# Reworking a minibinder against a bacterial archease

A leucine in a loop, flanked by threonines, marks this site on a bacterial archease domain-containing protein. The site also includes a patch of acidic side chains, a helix face and a stretch of strand containing a glycine. Every structure and outcome here is computed, and none has been tested experimentally.

Target: MNEPIAYFEHDADMGIVGRGKCIEEAFEQAATAVFAMMTDVAHVRPQASVAIEFEEADVELALVTWLNLLLGQARSRALIFGRFQLRRDGAPPKVGDRRSGPPEEVGTFPSRGIETSGAHWSGTAAGEPWHAGLERGVEVKGATLTGLAVSERDGIWEARCVVDV

Starting binder, 74 residues: SEEVYRELERLIRAVEENPTFRNYMRLAKFARENPFSDEQLARIEEALKLAEDKGQPAFVLRDLREGIEAARAQ

The two are predicted to dock like this:
């Protein structure tokens, strides 16, 4: 079973897992996994929306950046999020992404090991202020480098890390 | 190696000039992934003290400490 979100134990903390058919979906589900620790995200209404933008070529650092920016925005705005969307601009063209587009072996720049291509990320999160109707769970203080991995296997992307609670 | 030395210098300068959680996380990840001389480790340890002084979040400090521990184990 490739559930969209999952958890694993790590000492006194918790590991989160997000899965999807692409890296962006895996990161969206990782965000869902994080916020699902704090409340029942199905009950969070999308009343307010915030934008997240960042530059990061290392996809593992991109995961922790995405999660920590979301947690920071939730805290600073006194919101709890339940919906997440993320896009990776500048990603190398995928086979079939552009039906006749050039492949990533275009030689105008070092395409192999392209840390700089796909370095721009833009997304949104939507939710609402805390209220008595939302059950409070475990506070997540931050996403960490522990257990950090972003990988793809058999068409399923997986993003995971331990969070500090 | 010379490439590890150059990258460490870049990352140290980045946190000194712009002490954001992102720059500290980049340094911490680099520390987990590379061996260092005693002098280089001491510089990373000084960066941890700077992060503490600048009031970085606990998860940042945790990642820096774990990076240093990983580097010492090599």

That leucine is the target's Leu145. The binder's second helix reaches it and the acidic patch of Glu56, Asp58 and Glu60, while its fourth helix lies along the target from Gly142 to Thr146. Each trial changes the binder and is compared with the working design, meaning the best so far.

## Trial 1: Met25→Leu, Ala28→Ile, Phe59→Leu

These changes are predicted to impair binding severely. Met25 rests against the target's Leu145, Ala28 grazes it, and Phe59 covers the target's Asn68, Gly142 and Asp164. The variant cannot be placed reliably, and no single change can be blamed.

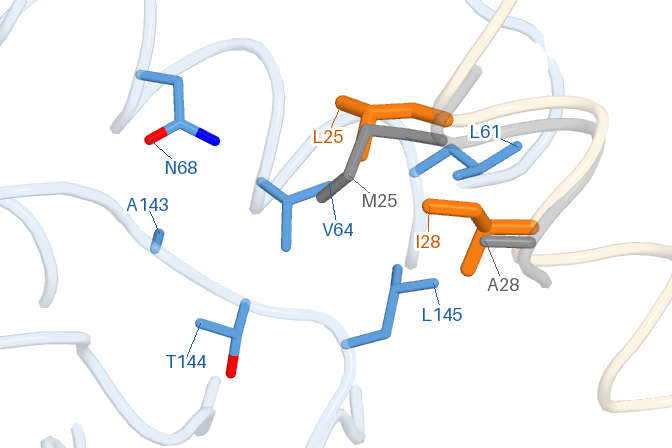
Met25→Leu and Ala28→Ile laid onto the earlier pose, with old side chains gray, new ones orange, and target residues including Val64 and Leu145 blue. These views use one predicted model apiece and draw its polar contacts as dashes; a bond that most other predictions lack is treated as absent in the text.

## Trial 2: Phe59→Ala

With alanine here, the design is far less likely to bind, by the model, and has no dependable placement. Glycine leaves backbone exposed, so the target's Gly142 probably offers a flat seat that a ring can cover and a methyl group cannot.

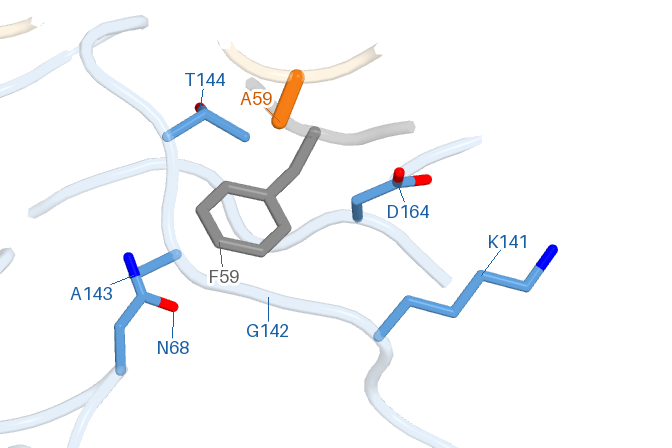
Phe59→Ala beside the target's Asn68, Gly142 and Asp164.

## Trial 3: Phe21→Thr, Lys29→Ser, Asp63→Val

This combination is expected to hurt badly. In the working design, Phe21 leans on the target's Asn68 and Leu69, Lys29 forms salt bridges to its Asp58 and Glu60, and Asp63 hydrogen-bonds to its Leu145 backbone. With the ring and both charges gone, the binder's position becomes uncertain, and any of these losses could be responsible.

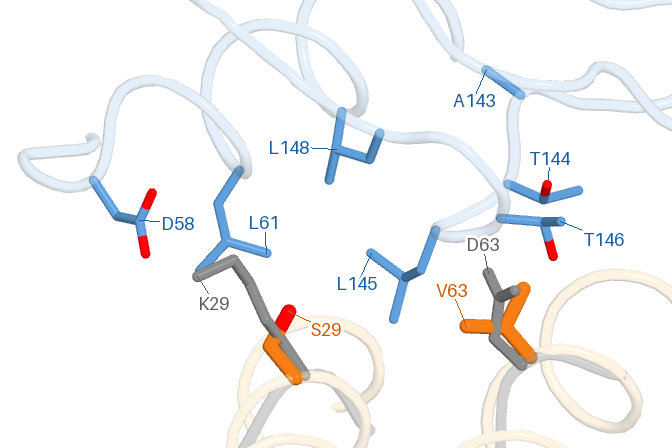
Lys29→Ser and Asp63→Val laid onto the earlier pose, near the target's Asp58, Leu61 and Leu145.

## Trial 4: Phe59→Asp, Glu66→Arg

The pair is predicted to destabilize the complex greatly, leaving no trustworthy arrangement. Aspartate would put negative charge beside the target's Asp164, and arginine replaces a hydrogen-bond partner of the target's Thr146. Repulsion is plausible, but the effects are not separated.

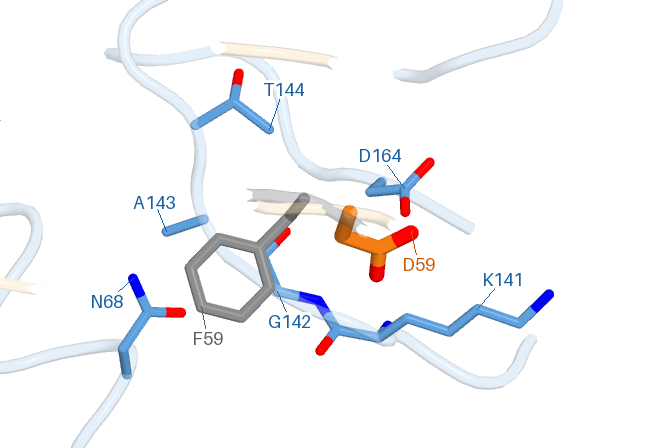
Phe59→Asp laid onto the earlier pose, by the target's Gly142 and Asp164.

## Trial 5: Asp63→Glu

Lengthening this acid makes binding much less likely, by the model. Aspartate fits against the target's Thr144 and Leu145 and bonds to the latter's backbone, whereas the glutamate variant finds no convincing position. Charge is unchanged, which suggests that reach matters.

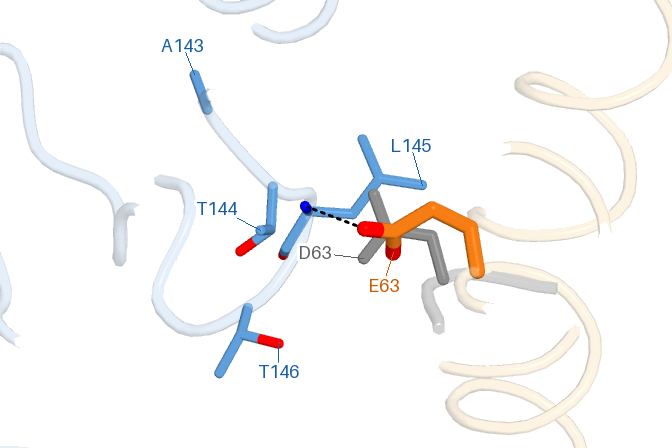
Asp63→Glu beside the target's Thr144, Leu145 and Thr146.

## Trial 6: Ala28→Gly

Glycine is expected to hurt. Both residues only brush the target's Leu145, so the contacts explain little, though glycine's flexibility may loosen the second helix. The starting binder remains the working design.

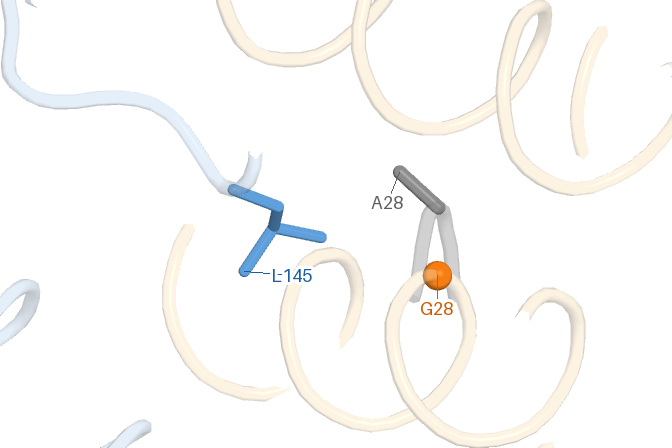
Ala28→Gly next to the target's Leu145.

## Trial 7: Tyr24→Phe

Removing this hydroxyl is predicted to improve binding, and the change is carried forward. Neither ring touches the target consistently. Elsewhere, the binder's Arg26 gains a hydrogen bond to the target's Glu55 backbone, and Phe59 extends onto the target's Lys141 and Ala143. The effect looks indirect, perhaps through how the binder's helices settle together.

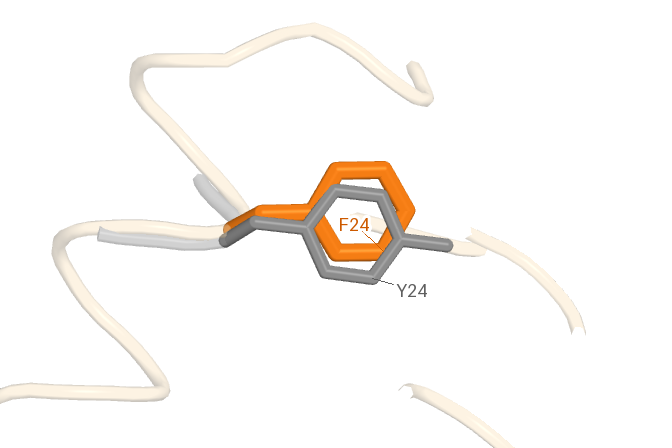
Tyr24→Phe, with no target residue close enough to draw.

## Trial 8: Ala28→Thr, Phe59→Ile, Arg62→Leu

A large loss of binding is predicted for this set, which cannot be positioned with confidence. Threonine adds bulk near the target's Leu145, isoleucine replaces the flat ring over its Gly142, and leucine cannot keep arginine's salt bridges to its Asp13 and Asp164. Each could contribute.

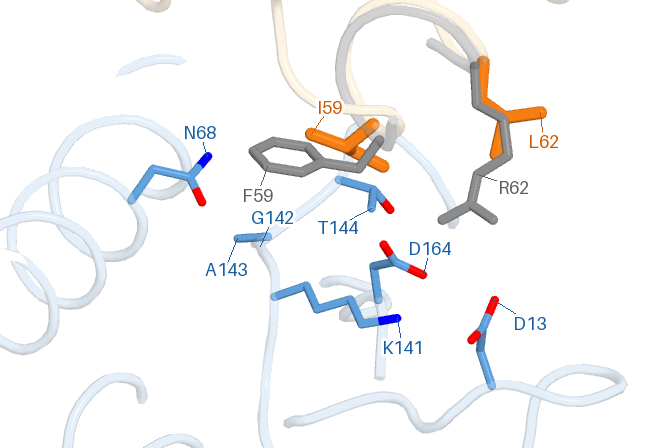
Phe59→Ile and Arg62→Leu laid onto the earlier pose, near the target's Asp13, Gly142 and Asp164.

## Trial 9: Asn18→Asp, Phe30→Leu, Glu33→Asp

Together these are predicted to stabilize the complex, and all join the working design. None of these positions holds a lasting target contact just before or after the change. The binder's Arg32, however, trades its packing against the target's Leu145 for a hydrogen bond to that residue's backbone. Which change helps is unresolved.

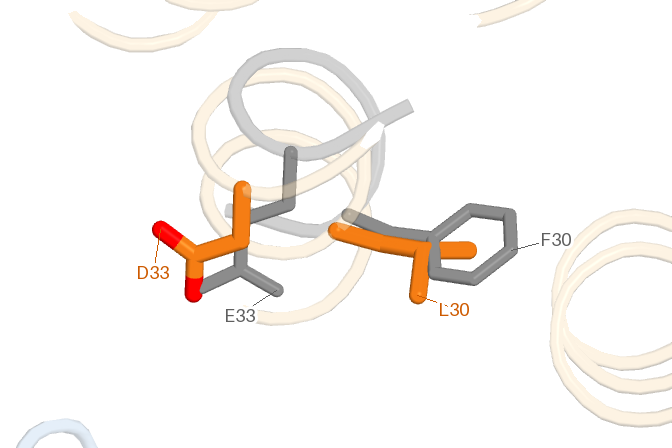
Glu33→Asp and Phe30→Leu, with no target residue near enough to show.

## Trial 10: Met25→Glu

Glutamate here is expected to hurt greatly. The contact with the target's Leu145 disappears, and the binder sits differently. A carboxylate is costly to strip of water, so it probably cannot replace methionine against a hydrophobic side chain.

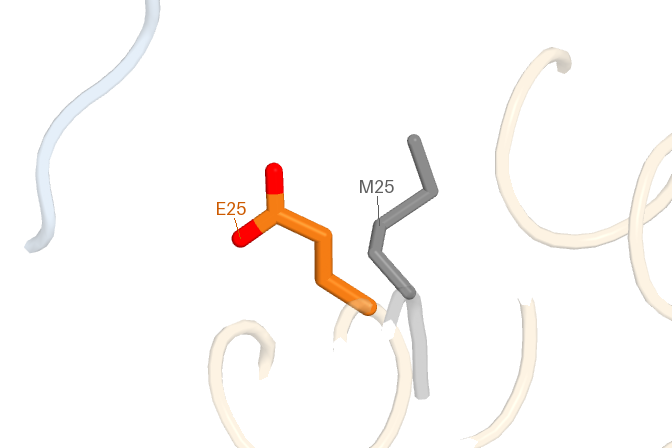
Met25→Glu, with the old binder laid onto the new pose and no target residue within drawing range.

## Trial 11: Phe21→Tyr

By the model, the tyrosine variant is less likely to bind. Its ring stays against the target's Asn68 but leaves Leu69. The extra hydroxyl on a rigid ring may be awkward to accommodate, although the contacts do not establish the cause.

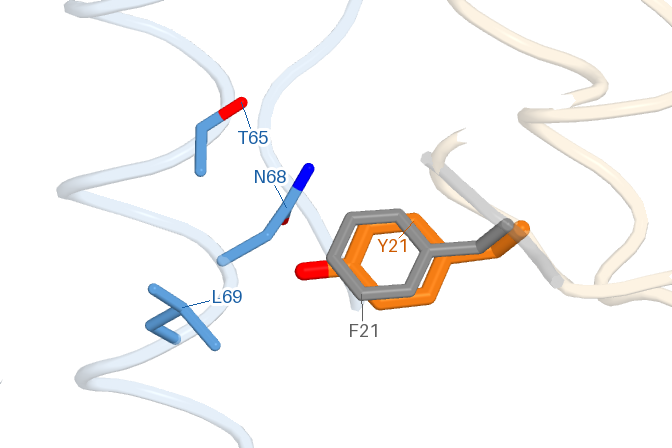
Phe21→Tyr beside the target's Thr65, Asn68 and Leu69.

## Trial 12: Glu39→Ser, Glu52→Arg

These changes are predicted to impair binding. Both lie in the binder's third helix, and neither the old nor the new residues engage the target steadily, so the contacts offer no explanation.

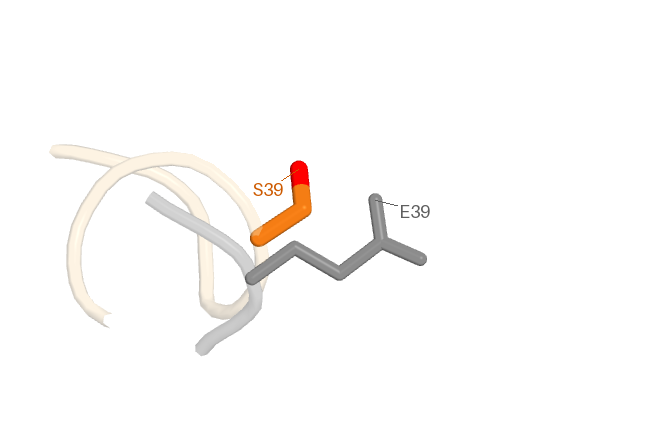
Glu39→Ser, with no target residue close enough to appear.

## Trial 13: Asp63→Glu

Repeated on the current working design, this change is predicted to destabilize the complex severely. Glutamate keeps aspartate's contacts, including the backbone hydrogen bond. However, the binder's Arg22 loses its links to the target's Glu55 and Glu56, and Arg32 reverts from hydrogen bonding to packing at the target's Leu145. The longer acid may hold its place by nudging the rest of the binder.

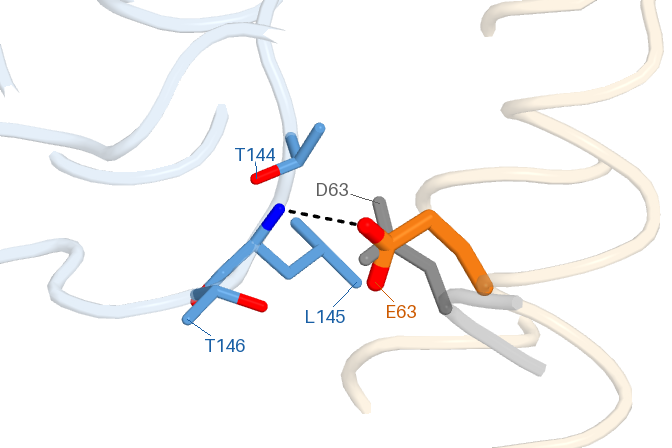
Asp63→Glu with the target's Thr144, Leu145 and Thr146.

## Trial 14: Arg22→Glu, Met25→Glu, Lys29→Arg

The model makes this variant far less likely to bind. The binder shifts, taking position 22 from the target's Glu56 to an unfavorable spot beside its Glu9, while positions 25 and 29 disengage. Met25→Glu was very damaging alone and may suffice here, so the other changes cannot be judged.

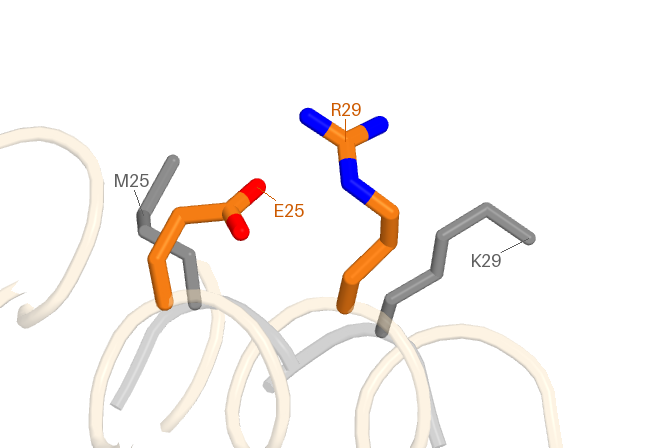
Lys29→Arg and Met25→Glu, with the old binder laid onto the new pose and no target residue near enough to draw.

## Trial 15: Phe21→Gln, Arg22→Glu

This pair is expected to help, and both changes are kept. Gln21 only skims the target's Asn68, where the ring had packed. Glu22 gives up arginine's bonds to the target's Glu55 and Glu56 and lightly touches its Thr65 and Leu69. The binder's Glu66 also loses its hydrogen bond to the target's Thr146. These losses do not explain the gain, and neither change can be credited alone.

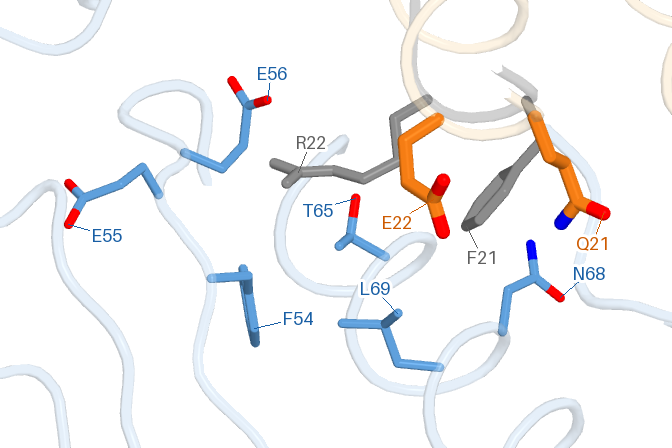
Arg22→Glu and Phe21→Gln near the target's Glu56, Thr65, Asn68 and Leu69.

## Trial 16: Ala28→Ser, Asp63→Glu

Binding is predicted to be greatly impaired. Serine grazes the target's Leu145 as alanine does, and glutamate retains aspartate's contacts. Yet the binder's Arg32 loses its bonds to the target's Glu60 and Leu145, now merely resting on the leucine, and Phe59 slips off the target's Ala143. The earlier trials point to glutamate, although serine may contribute.

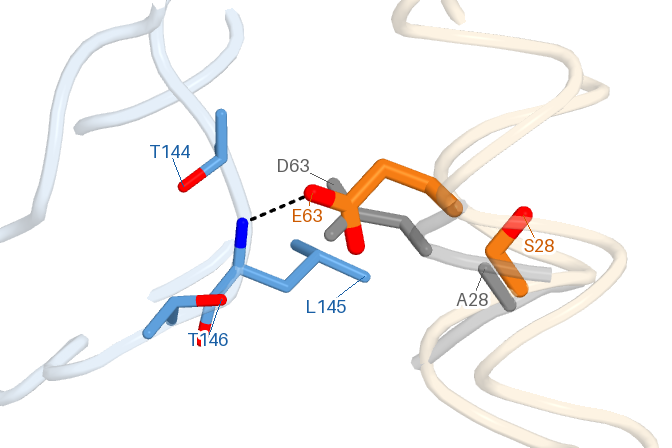
Asp63→Glu and Ala28→Ser by the target's Thr144, Leu145 and Thr146.

## The final design

The best design comes from trial 15 and carries Asn18→Asp, Phe21→Gln, Arg22→Glu, Tyr24→Phe, Phe30→Leu and Glu33→Asp. By the model, it is far more likely to bind than the starting binder, and its interface is predicted with confidence.

Final binder: SEEVYRELERLIRAVEEDPTQENFMRLAKLARDNPFSDEQLARIEEALKLAEDKGQPAFVLRDLREGIEAARAQ

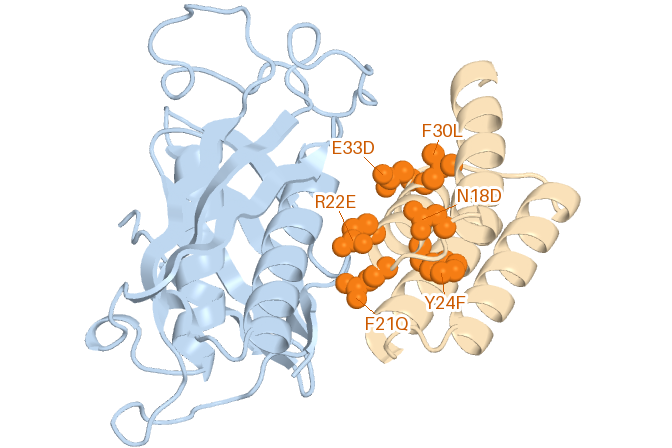
The final complex, with the target pale blue, the binder pale orange and side chains that differ from the start as orange spheres.

## What this target wants

The predictions favor a binder that surrounds the target's Leu145. Hydrophobic Met25 lies against it, while Arg32 and a short acid, Asp63, hydrogen-bond to its backbone. A flat aromatic ring at binder position 59 appears to suit the target's Lys141 to Thr144 stretch. Every variant replacing that ring fares far worse, although only alanine is tested alone.

In the favored complex, basic side chains meet the target's acids: Arg26 pairs with Glu56, Lys29 with Asp58 and Glu60, Arg32 with Glu60, and Arg62 with Asp164. None of these is tested in isolation, and the match is imperfect, since the binder's Asp33 ends up near the target's Asp58.

The predictions disfavor glutamate at binder positions 25 and 63, glycine at 28 and tyrosine at 21. They favor keeping the central contacts and adjusting their surroundings, with phenylalanine at 24 and the polar pair Gln21 and Glu22 at the edge of the interface.